Mutations in an antibody Fv against a bacterial DUF5615 protein

The target was a bacterial DUF5615 domain-containing protein: MRILADENIDAQLVLELRNLGEDVVFIAELNPGIKDQEVFDIASVEKRILLTSDKDFGEIVFRQKKITEGVILLRLSGLSISNKISKLLTLIKDHKPEIPHSFSVVTKNNIRIRRR

The starting Fv, numbered sequentially along each chain, was: VH: QVQLVQSGAEVKKPGSSVKVSCKASGYTFTSYFIHWVRQAPGQGLEWMGEINPSFNVTDYNQRFKGRVTITADESTSTAYMELSSLRSEDTAVYYCARWLSRTQSGFAIWGQGTLVTVSS VL: DIVMTQTPLSLSVTPGQPASISCRSSQSPPPDVLYVELHWYLQKPGQSPQLLIYEEDNRFSGVPDRFSGSGSGTDFTLKISRVEAEDVGVYYCMQETHLSYTFGQGTKLEIK

In silico complex, binder last:
């Protein structure tokens, strides 16, 4: 999958996705501190799935029909990095065909996916 | 210091409209939704709706049936809530609020509240 | 529509004694709801609400550790291990979804 990881994503999560062979652009490496509109524009132009922990931005990006690739929202605050990795890898392993064109939410307790 | 400062109390007649302001300071205004919550005297809290100032995207509680309009002015870092066709049951304190952070929810920042009294 | 029901609606507590407030949703989250978070607020007399507990069990900055939240699914609890005079006010739970925000009706806590 082609993924754009928002600045609020742990760098270790990005590393694990790349180790799985996913094509990940990370805002913290590319241009830290850019505005939400610029992140939106990059995701739209490069046709990337947005990976973010920002609930409001994730929902806005999904509603803005120009980005049809999908959104992955992580609601994992307070978990260790190893637990966050485990939750994200479970999404990828078990749900990869469902992630494109969907709003996928990963919480401490479950994974929920709403197709566009 | 993150703050939300609201306009002063208003007295309105039934059938009129009210527009309450919420001026934000101490953070990047366009990075957060502004939410509106009201509280009738002696009653609980009721969420009215939200706006994202960067994208001008709004969402409303269906209970208001199109009577609420929420707007934002980036140049003044101010959000507005307009409630039309006022009724006596719209007498309440109106609050604006913001989440704790972009990754952690919960309304951590509240305005001081604006009393709107609707009486004939 | 989800209703959040708090029990009790009123609580009178001797200083130093524990208090417990229940918050229950009327139904499990429907399939179109992507997530549920539960938060707790205190509204002291004459003040705006203030955040106590966010996302079920996290204390907001400056909230004493005598406050704790727990629960999942449809049943949630706020506990105060030892009530102090400054804890007087109305406590609200709030369920957040990606679609809506729903408050409980409130629990008034008084010192006996």
């Amino acid at each position: 999958m082609r993924i754009l990881a928002d600045e609020n994503i742990d760098a270790q999560l990005v590393l694990e996705l790349r180790n799985l062979g996913e094509d990940v652009v990370f805002i913290a490496e590319l241009n830290p501190g850019i505005k939400d509109q610029e992140v939106f524009d990059i995701a739209s132009v490069e046709k990337r799935i947005l990976l973010t922990s920002d609930k409001d931005f994730g929902e806005i990006v999904f509603r803005q029909k120009k980005i049809t690739e999908g959104v992955i929202l992580l609601r994992l605050s307070g978990l260790s990095i190893s637990n966050k990795i485990s939750k994200l890898l479970t999404l990828i392993k078990d749900h990869k065909p469902e992630i494109p064109h969907s709003f996928s939410v990963v919480t401490k307790n479950n994974i929920r996916i709403r197709r566009r | 210091q993150v703050q939300l400062v609201q306009s002063g109390a208003e007295v309105k007649k039934p059938g009129s409209s009210v527009k309450v302001s919420c001026k934000a300071s101490g953070y990047t205004f366009t990075s957060y939704f502004i939410h509106w919550v009201r509280q009738a005297p002696g009653q609980g809290l009721e969420w009215m709706g939200e706006i994202n100032p960067s994208f001008n995207v709004t969402d409303y509680n269906q209970r208001f049936k199109g009577r609420v309009t929420i707007t934002a002015d980036e140049s003044t870092s101010t959000a507005y809530m307009e409630l039309s066709s006022l009724r006596s049951e719209d007498t309440a304190v109106y609050y604006c609020a913001r989440w704790l952070s972009r990754t952690q929810s919960g309304f951590a920042i509240w305005g001081q509240g604006t009393l709107v009294t609707v009486s004939s | 529509d989800i209703v959040m029901t708090q029990t009790p609606l009123s609580l009178s507590v001797t200083p130093g004694q524990p208090a417990s407030i229940s918050c229950r949703s009327s139904q499990s989250p429907p399939p179109d709801v992507l997530y549920v978070e539960l938060h707790w607020y205190l509204q002291k007399p004459g003040q705006s609400p203030q955040l106590l507990i966010y996302e079920e069990d996290n204390r907001f900055s400056g909230v004493p550790d005598r406050f704790s939240g727990s629960g999942s699914g449809t049943d949630f609890t706020l506990k105060i291990s030892r009530v102090e005079a400054e804890d007087v006010g109305v406590y609200y739970c709030m369920q957040e979804t990606h679609l809506s925000y729903t408050f409980g009706q409130g629990t008034k806590l008084e010192i006996k």

All structures and binding outcomes described here were computed, and none was measured.

With VH F55T, the Fv likely ranked alongside the starting design as a binder. In CDR-H2, the phenylalanine had rested against target D36, Q37, F40, F57 and I60, whereas threonine only grazed target Q64. Nearby packing was also lost, but VH R102 gained a salt bridge to target D56, which may have compensated. The starting design remained the template, the best design so far and the basis for the next variant.

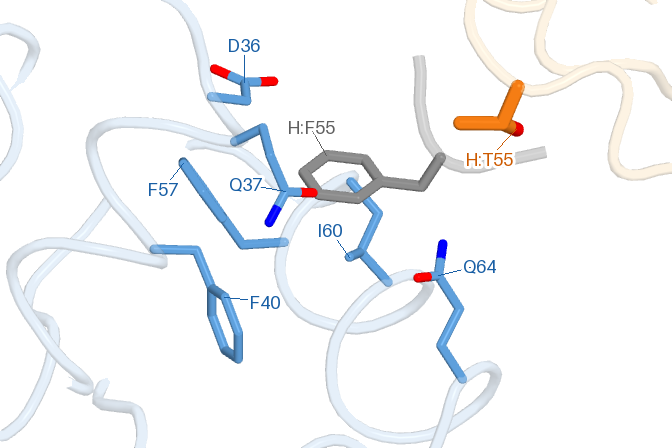
VH F55T, with the old side chain in gray, the new one in orange, and target D36, Q37, F40, F57, I60 and Q64 in blue. Each close-up shows one of several predicted models, with close polar atoms joined by dashes; the description keeps to bonds found in a majority of the models.

Given VH F33N, the variant was expected to surpass the template in binding the target. This CDR-H1 phenylalanine had lain against target D56 and I60. Asparagine gave up I60 but stayed against D56 and hydrogen-bonded to it, while VH Q104 gained a hydrogen bond to target S77. A smaller side chain plausibly suited the carboxylate better than an aromatic ring did. The variant became the template.

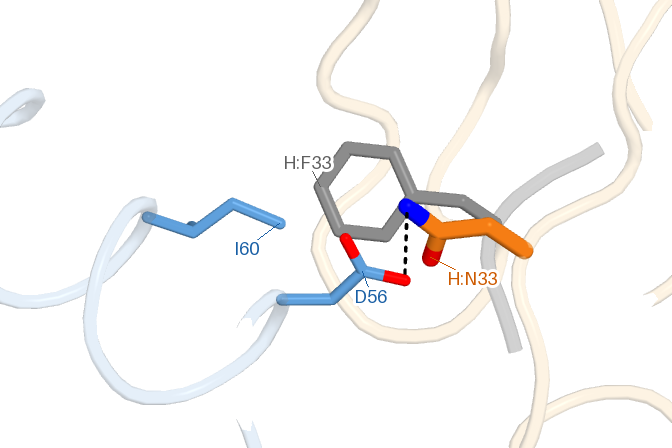
VH F33N beside target D56 and I60.

For VH R102M, predicted binding was far weaker than the template's. The CDR-H3 arginine had formed salt bridges with target D36 and D54, which uncharged methionine cannot do. The variant could not be placed reliably on the target, so this explanation was only an inference. Arginine was retained.

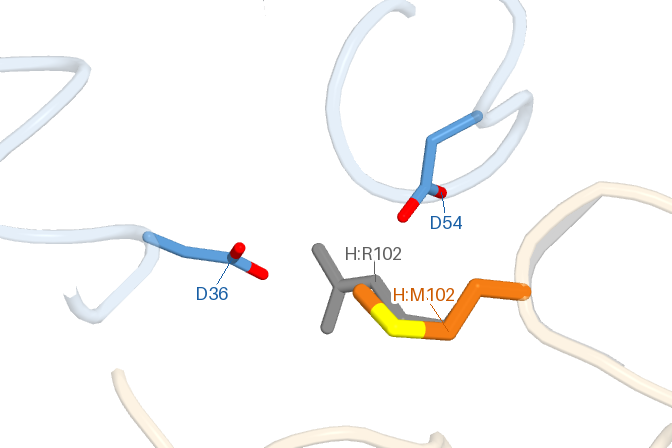
VH R102M, laid onto the earlier design's pose, with target D36 and D54.

VH F55K was flagged for a possible large loss of affinity. The template's phenylalanine touched target D36, Q37, F57 and I60, but the lysine variant gave no dependable binding geometry. Since threonine had been tolerated earlier, a long, charged side chain on this partly nonpolar patch seemed a likelier cause than removal of the ring. The mutation was dropped.

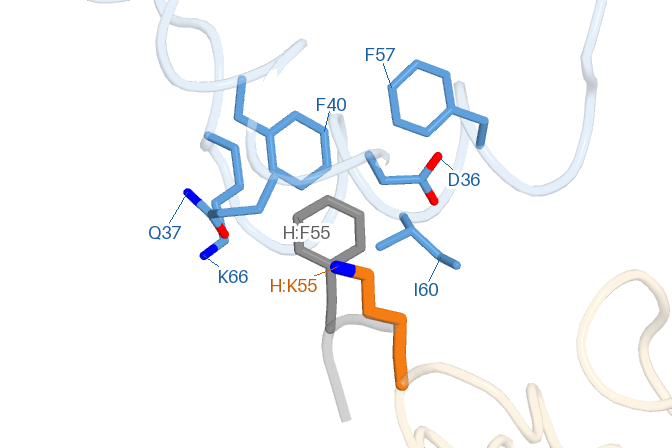
VH F55K with target D36, Q37, F40, F57, I60 and K66.

The prediction for VH S105T + VL H98N was much better binding. In CDR-H3, threonine hydrogen-bonded to target R75, which the template's serine had scarcely reached. In CDR-L3, histidine had leaned on target E59, whereas asparagine only brushed target K55 and E59. Elsewhere, VL D32 gained a salt bridge to target R114, while contacts with target Q64 and S77 lapsed. Neither mutation could be credited alone, and both entered the template.

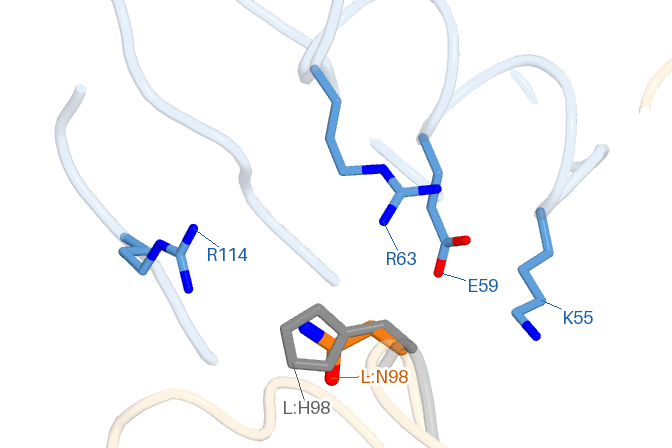
VL H98N with target K55, E59, R63 and R114.

With VH R102W, the Fv likely ranked far below the template as a binder. Tryptophan lay against target N8 and D54, but the salt bridges to target D36 and D54 vanished, and VH T103 lost its contact with N8. Aromatic bulk apparently could not replace positive charge at this acidic site. The template was kept.

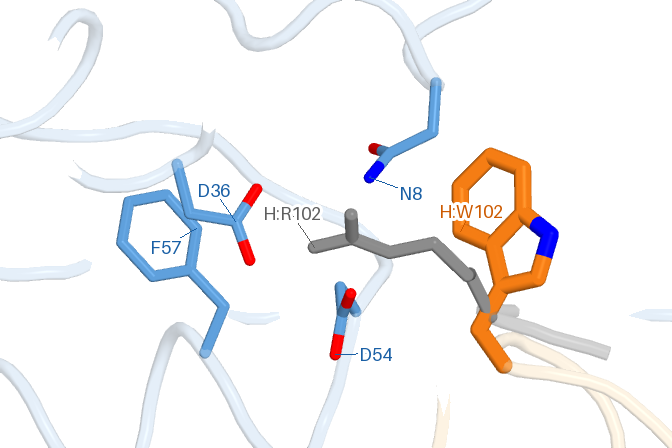
VH R102W among target N8, D36, D54 and F57.

Given VL E55T, the variant was expected to roughly equal the template in binding. The CDR-L2 glutamate had made a salt bridge to target R75 and a backbone hydrogen bond to target K108. Threonine made only marginal contact with K108, while VH Q104 regained its hydrogen bond to target S77. This salt bridge appeared dispensable, but the mutation offered no gain and was not adopted.

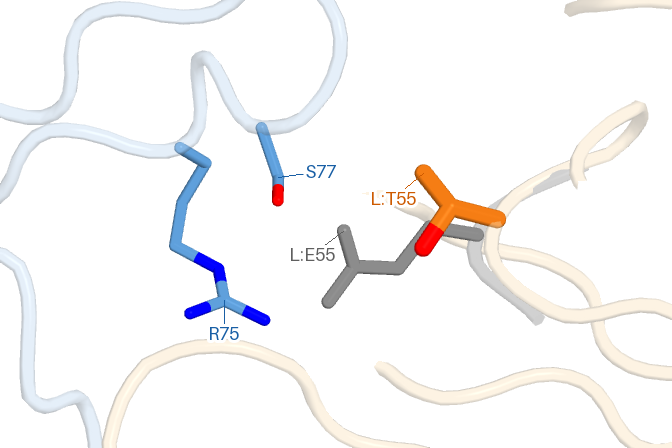
VL E55T near target R75 and S77.

For VH R102K, binding was expected to be weaker than the template's. Lysine preserved the salt bridges to target D36 and D54, although the backbone hydrogen bond from VL P30 to target R112 was lost. The local contacts did not explain the decline; arginine's broad, planar guanidinium group may engage the carboxylates better than an ammonium group can. Arginine stayed.

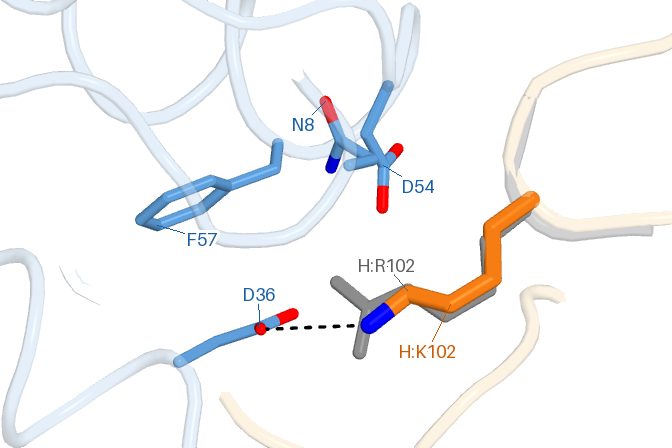
VH R102K among target N8, D36, D54 and F57.

VH T105N + VL E96Q was flagged for a possible affinity gain. Asparagine maintained the hydrogen bond to target R75. In CDR-L3, glutamine surrendered glutamate's salt bridge and packing with target K55, hardly touching it. The links from VL P30 to target R112 and from VL D32 to target R114 also disappeared. These contacts did not account for the improvement, and neither mutation was tested alone. Both were carried into the template.

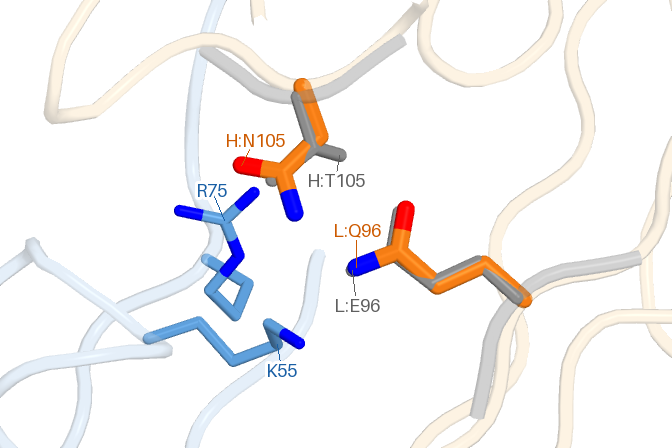
VH T105N + VL E96Q with target K55 and R75.

The prediction for VH N33R + VL E55W was much worse binding. Arginine formed salt bridges with target D56 and E59 but came close to the like charges of target K55 and R63, and VH W99 lost its hydrogen bond to D56. Tryptophan rested on target R75 and S77, replacing glutamate's polar bonds to them and to target K108. Repulsion and lost polar pairing may both have contributed. Neither mutation was kept.

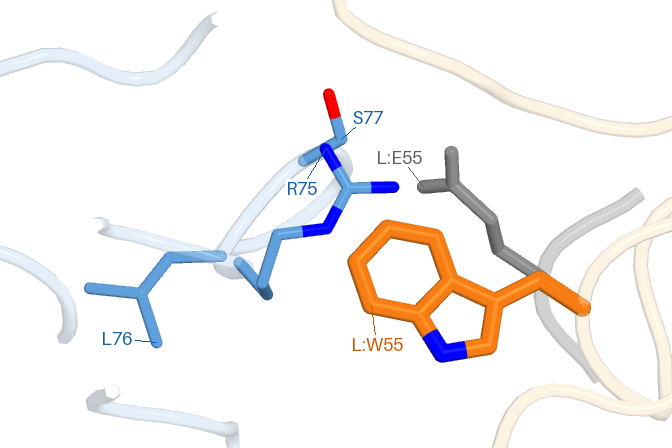
VL E55W beside target R75, L76 and S77.

With VH N33F + VL V33I, the Fv likely ranked below the template as a binder. Phenylalanine recovered contact with target I60 at the cost of the hydrogen bond to target D56. In CDR-L1, isoleucine preserved valine's backbone hydrogen bond to target R112. The earlier gain from VH F33N made its reversal the likelier cause, and the template stood.

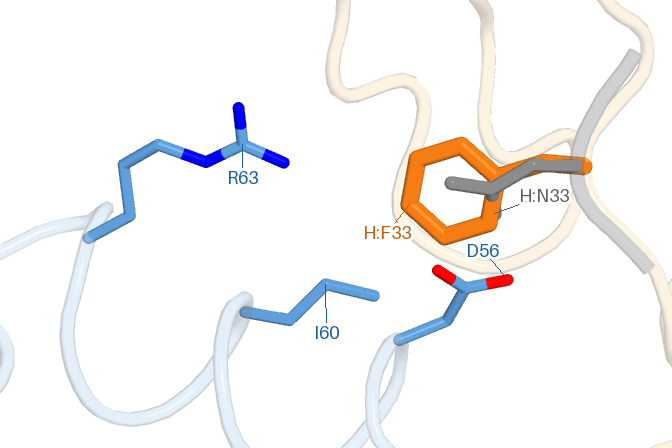
VH N33F with target D56, I60 and R63.

Given VH Q104Y + VL E37Y, the variant was expected to fall far short of the template in binding. The CDR-H3 tyrosine settled against target S77, which glutamine had only skimmed, and hydrogen-bonded to the backbone of target G78. The CDR-L1 tyrosine exchanged a salt bridge with target R75 for a hydrogen bond and packing. Meanwhile, VL E55, E56 and D57 all lost their bonds to target K108. The lost charge pairing probably outweighed the new contacts, and the pair was discarded.

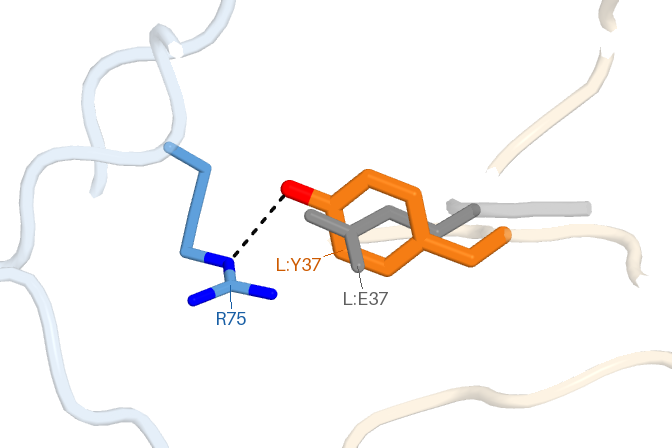
VL E37Y beside target R75.

For VH N33A, predicted binding was on par with the template's. Alanine made little contact with target D56 and could not reproduce asparagine's hydrogen bond. This suggested that asparagine's advantage over phenylalanine owed more to its smaller size than to that bond. The template kept asparagine.

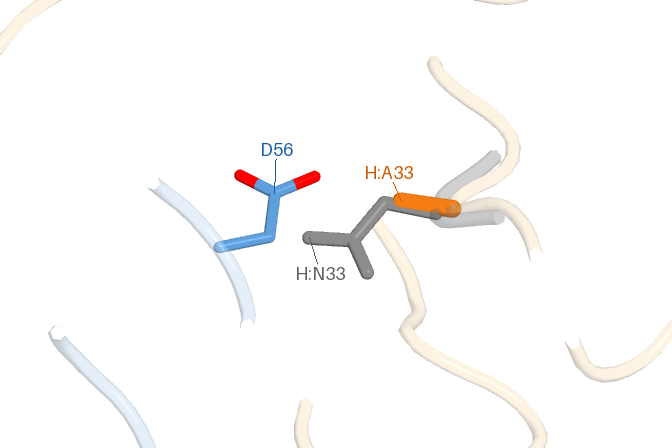
VH N33A beside target D56.

VH N33R alone was flagged for a possible affinity loss. Arginine replaced the hydrogen bond to target D56 with a salt bridge but approached the positive target K55. VH W99 lost its hydrogen bond to D56, while VH N52 gained one. Bulk and repulsion plausibly outweighed the new ion pair, and the mutation was set aside. The steeper decline with VL E55W present implied that the tryptophan had added a cost.

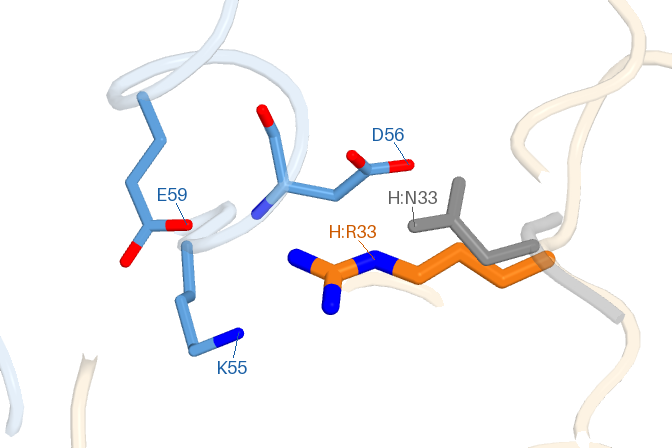
VH N33R with target K55, D56 and E59.

The prediction for VL D32G + VL L34I, both in CDR-L1, was worse binding. Glycine, like aspartate, only grazed target R114. Isoleucine kept leucine's contacts with target F103, V105 and R114 but not R112. Hydrogen bonds from the VL V33 backbone to target R112 and from VH N105 to target R75 were also lost. Either glycine's flexibility or isoleucine's branching near the backbone could have disturbed the loop. The template was unchanged.

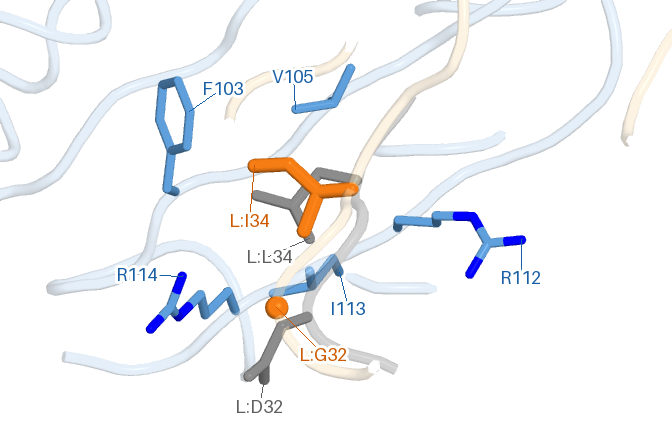
VL D32G + VL L34I with target F103, V105, R112, I113 and R114.

With VH N33F + VL L34I, the Fv likely ranked far below the template as a binder. Phenylalanine again traded the hydrogen bond to target D56 for contact with target I60, which VH V57 no longer touched. Isoleucine again lost target R112, and VH N105 its bond to target R75. These recurring losses cast suspicion on VL L34I, although it was never tested alone. Neither mutation was adopted.

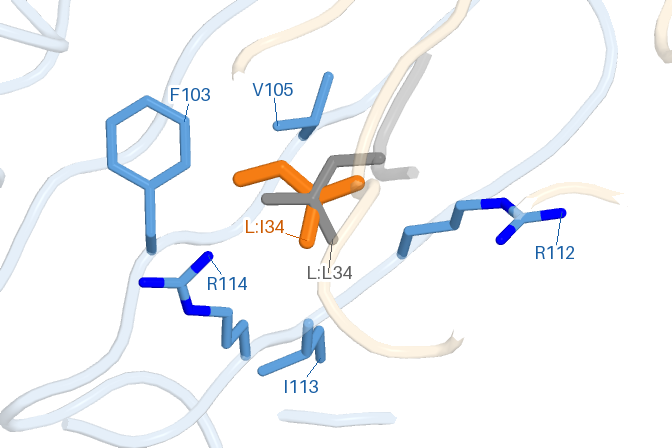
VL L34I with target F103, V105, R112, I113 and R114.

The best design overall carried VH F33N + VH S105N + VL E96Q + VL H98N relative to the start. It was predicted to bind far better than the starting Fv, through a confidently modelled interface. Its sequence was: VH: QVQLVQSGAEVKKPGSSVKVSCKASGYTFTSYNIHWVRQAPGQGLEWMGEINPSFNVTDYNQRFKGRVTITADESTSTAYMELSSLRSEDTAVYYCARWLSRTQNGFAIWGQGTLVTVSS VL: DIVMTQTPLSLSVTPGQPASISCRSSQSPPPDVLYVELHWYLQKPGQSPQLLIYEEDNRFSGVPDRFSGSGSGTDFTLKISRVEAEDVGVYYCMQQTNLSYTFGQGTKLEIK

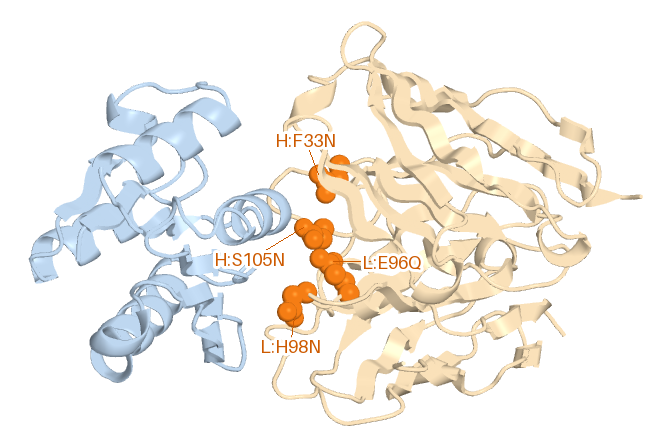
The final complex, with the target in pale blue, the Fv in pale orange, and side chains that differ from the start as orange spheres.

Against this target, the predictions favored arginine at VH 102 to pair with target D36 and D54, where even lysine fell short. They favored a small residue at VH 33 beside target D56, asparagine or alanine rather than phenylalanine or arginine. Nonpolar contact came from VH F55, where threonine was tolerated but lysine was not, and from VL L34 over target F103 and V105, where leucine appeared preferable to isoleucine.

Around target R75 and K108, the favored design offered the acidic VL E37, E55, E56 and D57, although threonine could stand in for VL E55. It also placed a compact hydrogen-bonding side chain at VH 105 and neutral amides at VL 96 and 98, choices supported only in combination. The predictions argued against replacing charged partners with large aromatics, and against bringing positive charge close to target K55.